Antibody variants against the kinase RsbW

A helix-borne tryptophan, ringed by heavy-chain loops, is the landmark of this site on the serine/threonine-protein kinase RsbW. The light chain covers the helix farther along and the strands beside it.

Target sequence: MRNPVLVAHSERVYGQSLTADARCIEWWRQEAADVVRAWGGSRDAVELVRLGVSELLSNVLRHVGDQPRCYLRIVLIGSEVTVQVFDRSVRIPVIGAAPDWDAEDGRGLWMLREMATRFGCERTRRGRGKIVWFSCDLSGGCHAP

Starting Fv: VH: QVQLQESGPGLVKPSETLSLTCTVSGFSLTKFEGHWVRQAPGKGLEWLGVINFTGTTTYNTPFTSRLTISVDTSKNQFSLKLSSVTAADTAVYYCARNTPSSLDHWGQGTLVTVSS VL: EIVLTQSPDFQSVTPKEKVTITCRASQSSDYLVHWYQQKPDQSPKLLIKHAVLLESGIPSRFSGSGSGTDFTLTINSLEAEDAATYYCQQYHDDIFTFGQGTKLEIK

Predicted starting complex, target first:
């Protein structure tokens, strides 16, 4: 049983600047999985984080040009893990209410939004980039596809 | 079995070019990046630079004018050339590979002495 | 730009004691550090990733903590084979930076 006062004040942060590259996505999936596992993430939480990192980095590749820079951040507050990717594109991804059966790249973010506890996308304060993020609970309640 | 092995001359004259090769096995340079790190006698570790599988390099700032790192993925090798060496370049030179932010496997190191 | 400063530079220690080594980054950030152990005449060995994750095969007497600017490596019950130099390292903006090292010797 966790001490409620300690949980209320607990925060862990991981951050890393990276260049998005399709050939390195598995490295970043594994690194994020290791971090969440070290923080006590359940098997289901770790698998959702792996899926989410793949989808967020693939989104950077599709919208930020060749060899794009981004920042991967993972935050734990209480039992909620939030994975964030910051990049320099102001193009907000469009995620419909249902998959576009004719579009090949919109389905992944739609599925991530459906599986995550929370999902969001915002432009940065100065409008020179965006943040795409999702969250899940460390104990699970998220399912990998 | 992941292994990295440095090779090259152990003695280099001042003002000449130090040249080393790292031969790797148990992984592919098409999927990992190659790093060079050195350690002067009695001193700490000094990161020199990295080359990725596309040939893109990043060098530590003091070395940008003298350092060249190259890769031959077909031979599972990457190399270091450091020009205009002085006695200050005497060190053990290590090659290593990364996970994205750390160096998880290292070569045994090779001592290079810069002396007349 | 990022400088990692370790403390102490050198420490003479007794077996079974708890040893603490610190690493301070010159800038606060979300970046974590990694720790390496280098025994005499050997290559460095990755010990801890992301401030807290022990690598496979590393004894549980080693632990790490920290975030922001301050990171700590702890050896809870020192053994003779732990005599080595320990380095912290951070990856920031494509640059790998090492601390200056902390040498532990056994009394």
């Amino acid at each position: 049983m966790r001490n409620p006062v300690l949980v209320a004040h607990s925060e862990r942060v991981y951050g890393q600047s990276l260049t998005a590259d399709a050939r390195c996505i598995e490295w970043w999936r594994q690194e994020a999985a290791d971090v969440v596992r070290a923080w006590g993430g359940s098997r289901d939480a770790v698998e959702l984080v792996r899926l989410g990192v793949s989808e967020l980095l693939s989104n950077v590749l599709r919208h930020v040009g060749d060899q794009p820079r981004c920042y991967l951040r993972i935050v734990l507050i209480g039992s909620e893990v939030t994975v964030q990717v910051f990049d320099r594109s102001v193009r907000i991804p469009v995620i419909g209410a249902a998959p576009d059966w004719d579009a090949e790249d919109g389905r992944g973010l739609w599925m991530l939004r459906e599986m995550a506890t929370r999902f969001g996308c915002e432009r940065t304060r100065r409008g020179r980039g965006k943040i795409v993020w999702f969250s899940c609970d460390l104990s699970g309640g998220c399912h990998a596809p | 079995q992941v292994q990295l092995q440095e090779s090259g001359p152990g003695l280099v004259k001042p003002s000449e070019t130090l040249s080393l090769t790292c031969t790797v096995s148990g992984f592919s340079l098409t999927k990992f990046e190659g790093h060079w790190v050195r350690q002067a006698p009695g001193k700490g570790l000094e990161w020199l630079g990295v080359i990725n599988f596309t040939g893109t390099t990043t060098y530590n700032t003091p070395f940008t004018s003298r350092l060249t790192i190259s890769v031959d993925t077909s031979k599972n090798q990457f190399s270091l050339k450091l020009s205009s060496v002085t006695a200050a370049d005497t060190a053990v030179y290590y090659c290593a590979r990364n996970t994205p932010s750390s160096l998880d496997h290292w070569g045994q190191g090779t001592l290079v002495t810069v002396s007349s | 730009e990022i400088v990692l400063t370790q403390s102490p530079d050198f420490q003479s220690v007794t077996p079974k004691e708890k040893v603490t080594i610190t690493c301070r980054a010159s800038q606060s950030s979300d970046y974590l550090v990694h720790w390496y152990q280098q025994k005499p005449d050997q290559s460095p060995k990755l010990l801890i990733k992301h401030a807290v994750l022990l690598e496979s095969g590393i004894p549980s007497r080693f632990s790490g903590s920290g975030s922001g600017t301050d990171f700590t490596l702890t050896i809870n019950s020192l053994e003779a084979e732990d005599a080595a130099t320990y380095y912290c390292q951070q990856y920031h903006d494509d640059i790998f930076t090492f601390g200056q090292g902390t040498k532990l010797e056994i009394k």

All structures and binding changes here come from computation, not from experiment. Binder residues carry H: or L: for heavy or light chain, target residues have no prefix, and numbering is sequential along each chain rather than by an antibody scheme.

At the outset, H:F32, H:E33 and H:P100 surround that tryptophan, W27, while L:D30 pairs backbone to backbone with G15. Each mutant is built on and compared with the reference, the best design so far.

1. L:L32Y is predicted to impair binding severely. The CDR-L1 leucine rests against Y14, and with tyrosine the antibody cannot be placed reliably. The ring is probably too large for the space against the strand.

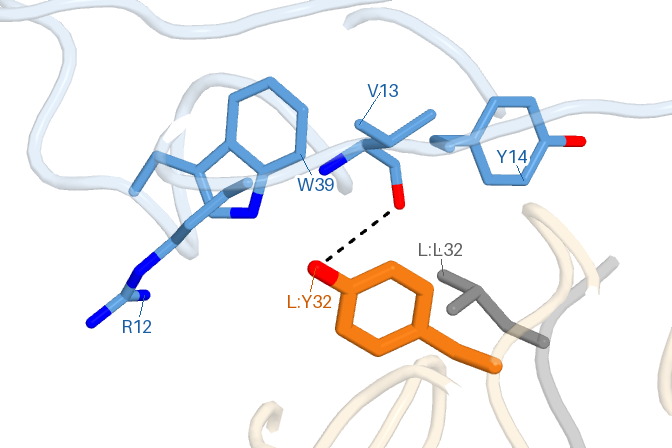
L:L32Y near R12, V13, Y14 and W39, with the old side chain gray, the new one orange and target residues blue. Dashes in these pictures mark polar contacts in a single prediction; the discussion ignores those that don't recur across predictions.

2. H:F53N + L:Y31F gives a predicted loss. In CDR-H2, the phenylalanine covers D21, R23 and C24, whereas asparagine only grazes C24. The pose shifts: L:F31 lies on Y14 and G15 instead of G15 and Q16, H:K31 loses its hydrogen bond to W27, and L:D30 loses those to G15 and Y71. New contacts with R37 and Q16 apparently do not compensate.

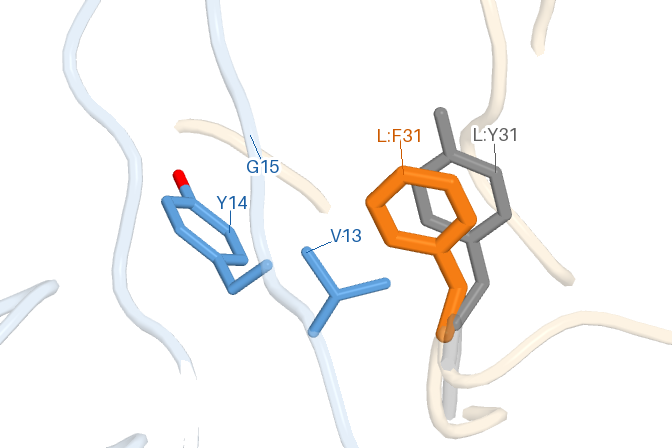
L:Y31F beside V13, Y14 and G15, with the old binder superposed on the new pose.

3. H:K31N + H:F32H leaves predicted binding about the same. In CDR-H1, histidine keeps a ring against W27. The asparagine trades a backbone hydrogen bond to W27 for packing on R23, while H:T30 bonds to R23 and H:T54 reaches Q67. The exchange looks even, and the reference stays.

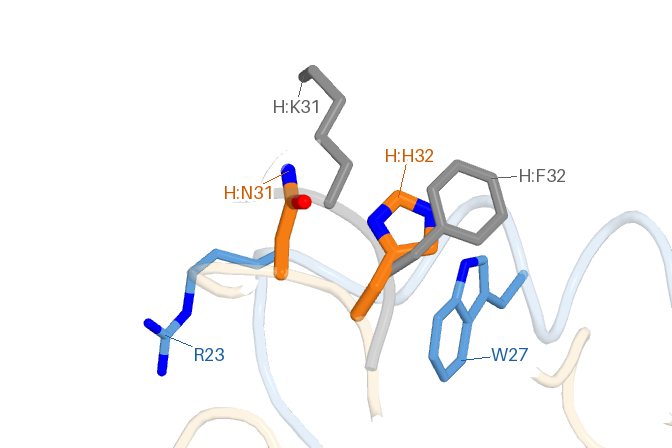
H:K31N + H:F32H with R23 and W27.

4. L:Y31H + L:K49R is strongly disfavored by the calculation. In the reference, the tyrosine lies along G15 and Q16, and the framework lysine forms a salt bridge with D34. The mutant has no dependable pose, so contacts cannot tell us which edit is responsible.

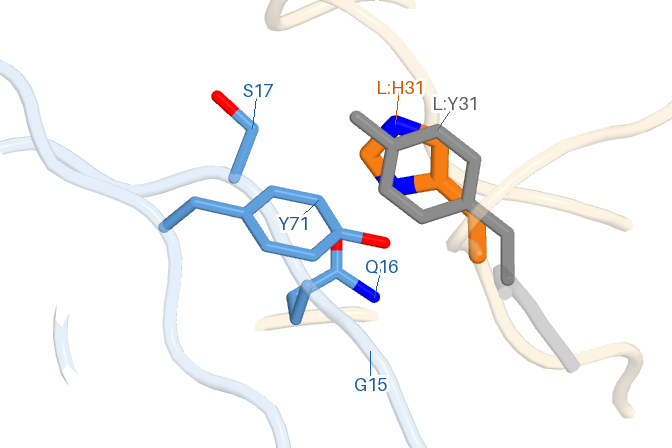
L:Y31H overlaid on the reference pose, near G15, Q16, S17 and Y71.

5. L:D94K is neutral in the calculation and is not kept. The CDR-L3 aspartate's salt bridge with R69 disappears, and lysine finds no lasting partner. It may simply swing into solvent, away from the like charge.

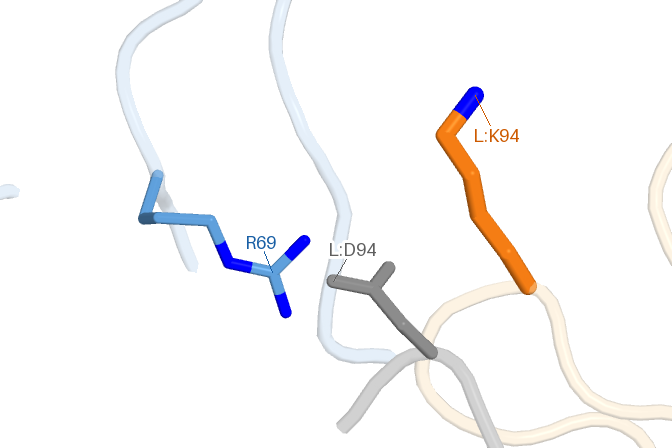
L:D94K and R69.

6. H:P100Y brings a large predicted loss. This CDR-H3 proline nestles against W27, W28 and E31, and the mutant yields no trustworthy placement. I infer that the helix leaves too little room for an aromatic side chain.

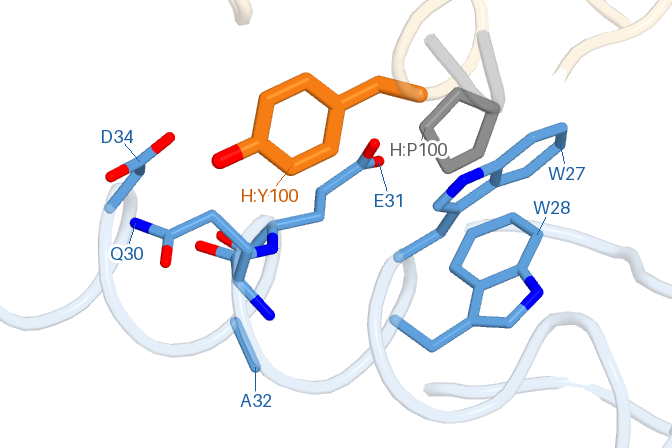
H:P100Y overlaid on the reference pose, near W27, W28, E31 and D34.

7. L:Y31F + L:V52M is predicted to improve binding and becomes the reference. Phenylalanine keeps the packing on G15 and Q16 without the hydroxyl. In CDR-L2, valine only brushes A38, while the longer methionine reaches R12. That contact may explain the gain, though neither edit is tested alone.

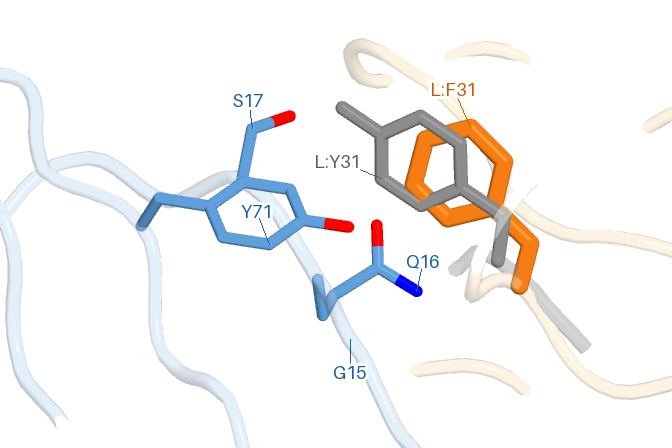
L:Y31F with G15, Q16, S17 and Y71.

8. L:L53N is disfavored by the calculation. The CDR-L2 leucine spans D34 and A38, a helical turn apart, but asparagine touches only A38. A polar amide seems a poorer cover for this surface than a branched hydrocarbon.

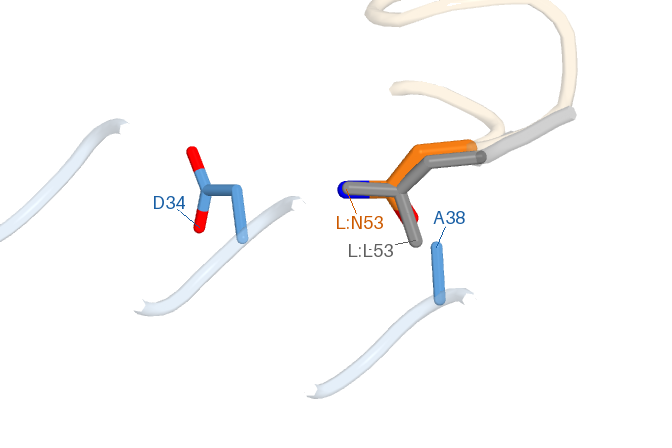
L:L53N beside D34 and A38.

9. H:E33R yields a predicted gain and is carried forward. Both side chains lie against W27, but a cation plausibly suits the electron-rich indole better than a carboxylate does. Elsewhere, L:L53 picks up R37, and the R69 salt bridge passes from L:D94 to L:D93.

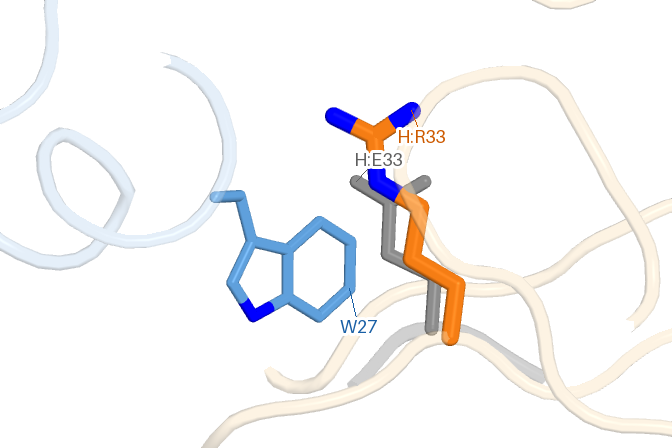
H:E33R next to W27.

10. H:F53H + L:Y91F is predicted to impair binding. Histidine still meets R23, and L:F91 in CDR-L3 retains both the packing and the backbone hydrogen bond with Q16. The contacts do not explain this loss.

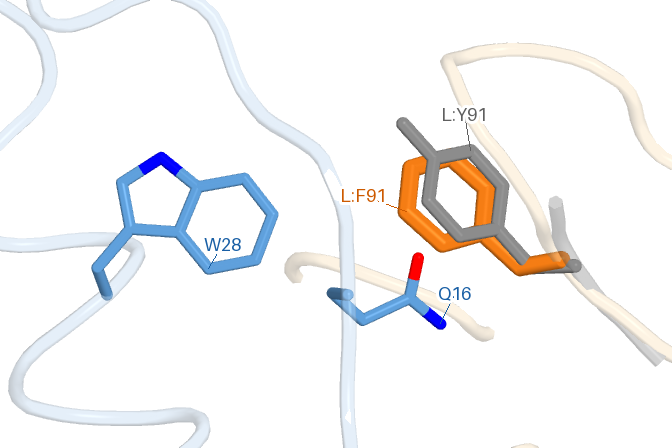
L:Y91F with Q16 and W28.

11. L:M52S + L:Y91R is favored by the calculation and takes over as the reference. Serine gives up R12 and hydrogen-bonds to the backbone of A38. Arginine keeps the tyrosine's contacts and adds hydrogen bonds to Q16 and the S17 backbone. L:D30 also settles against Y71, and R69 returns to L:D94. Either edit's polar contacts could be responsible.

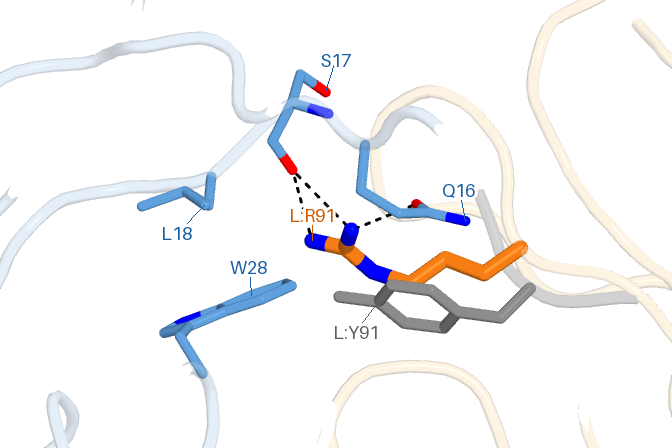
L:Y91R among Q16, S17, L18 and W28.

12. H:R33K + L:R91Y makes no appreciable difference to predicted binding, so the reference stands. Lysine keeps a positive charge at W27. Tyrosine drops the extra bonds to Q16 and S17, which hints that they matter little, unless the lysine offsets their loss.

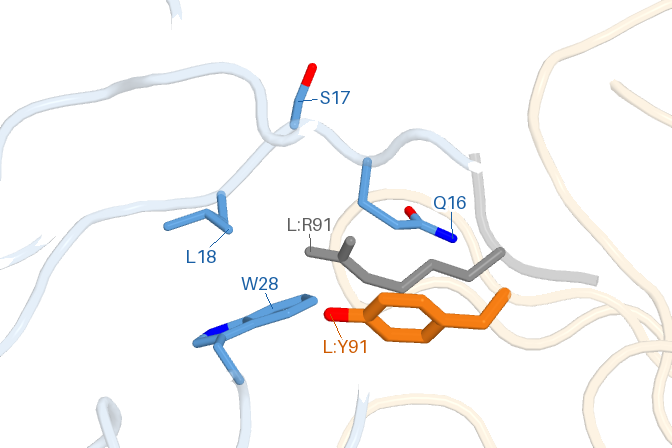
L:R91Y among Q16, S17, L18 and W28.

13. H:K31M + L:L32V comes out as a predicted loss. Methionine only skims R23 and W27, without the backbone hydrogen bond, and the shorter valine hardly reaches V13 and Y14. Both chains loosen their contact, so either edit may contribute.

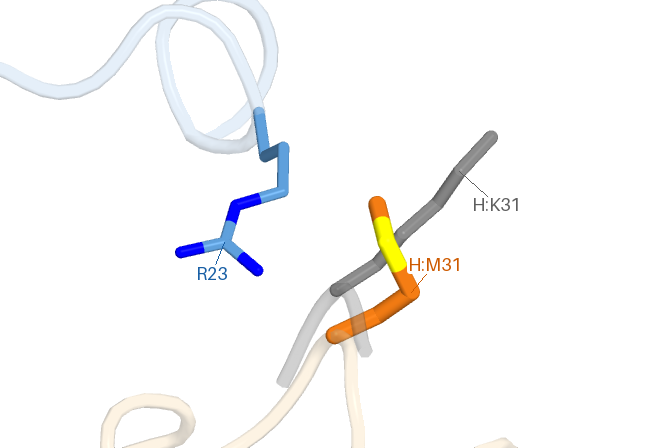
H:K31M near R23.

14. L:F31K + L:K49F is predicted to impair binding greatly. L:K31 turns a glancing contact into a hydrogen bond with the G15 backbone, while L:F49 touches D34 but cannot pair with its charge. L:H50 gains a bond to E31 but leaves Y14, L:D30 loses its packing on Y71, and L:R91 loses its backbone bond to Q16. I suspect the missing salt bridge, although the edits are not separated.

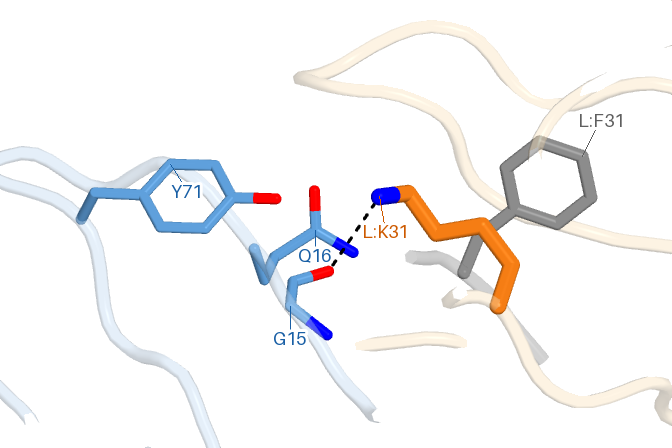
L:F31K with G15, Q16 and Y71.

15. L:D94S registers a predicted loss. Serine makes no persistent contact, and the R69 salt bridge goes. Since mutant 5 loses the same bridge at no evident cost, its value may depend on the surrounding sequence.

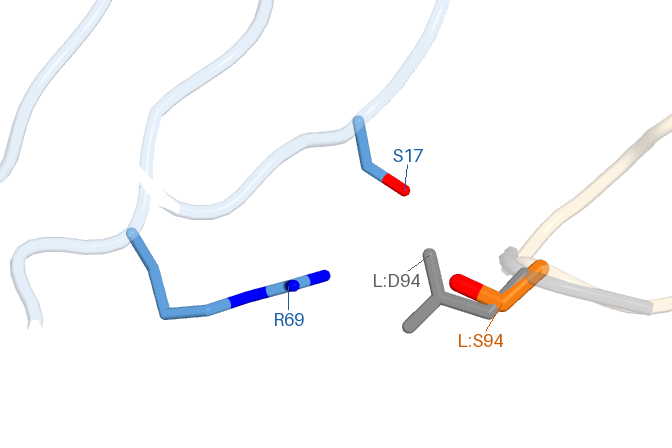
L:D94S near S17 and R69.

16. H:P100V + L:R91S produces a predicted gain and becomes the reference. Valine occupies the proline's place on W27, W28 and E31, and H:F53 and H:T99 now close in on W27. Serine retains only the backbone bond to Q16. The R69 bridge is lost, as is the packing of L:D30 on Y71 and L:H50 on Y14. Better enclosure of W27 may outweigh these losses, but the credit belongs to the pair.

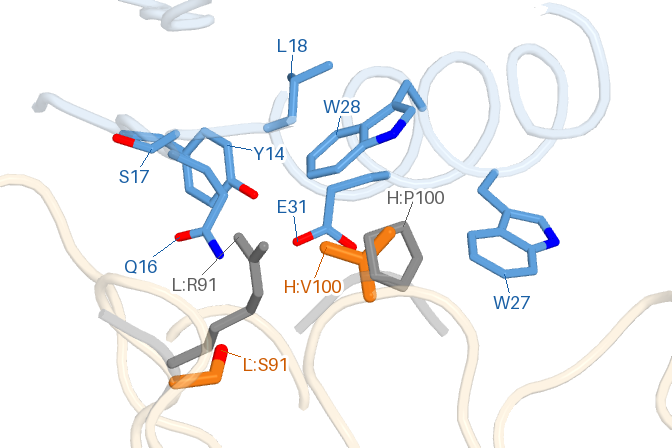
H:P100V + L:R91S with Y14, Q16, S17, W27, W28 and E31.

Mutant 16 is the best design overall, with a confidently modelled interface and a large predicted gain over the start. Its net edits are H:E33R + H:P100V + L:Y31F + L:V52S + L:Y91S.

Final Fv: VH: QVQLQESGPGLVKPSETLSLTCTVSGFSLTKFRGHWVRQAPGKGLEWLGVINFTGTTTYNTPFTSRLTISVDTSKNQFSLKLSSVTAADTAVYYCARNTVSSLDHWGQGTLVTVSS VL: EIVLTQSPDFQSVTPKEKVTITCRASQSSDFLVHWYQQKPDQSPKLLIKHASLLESGIPSRFSGSGSGTDFTLTINSLEAEDAATYYCQQSHDDIFTFGQGTKLEIK

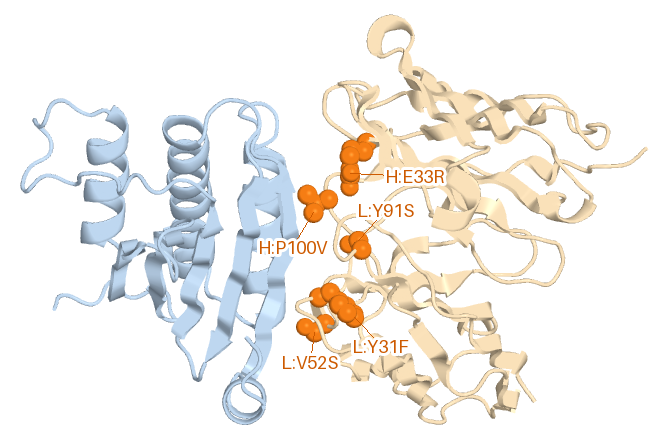
The final complex, with the target pale blue, the binder pale orange and side chains that differ from the start as orange spheres.

The predictions favor a binder that encloses W27, with a cation at H:33, a compact nonpolar residue at H:100 and probably phenylalanine at H:53. Along the helix, the favored design has H:S101 bonded to E31, L:K49 paired with D34, leucine at L:53 over D34, R37 and A38, and serine at L:52 on the A38 backbone.

On the strands, it keeps leucine at L:32 against Y14, and L:D30, never varied, engages G15, Y71 and R73. At L:91, the backbone bond to Q16 persists across very different side chains, while the worth of an acid at L:94 seems to depend on context. The calculation argues against tyrosine at H:100 or L:32 and asparagine at L:53. Paired edits also caution, less conclusively, against shortening L:L32, replacing L:K49 or putting histidine or lysine at L:31.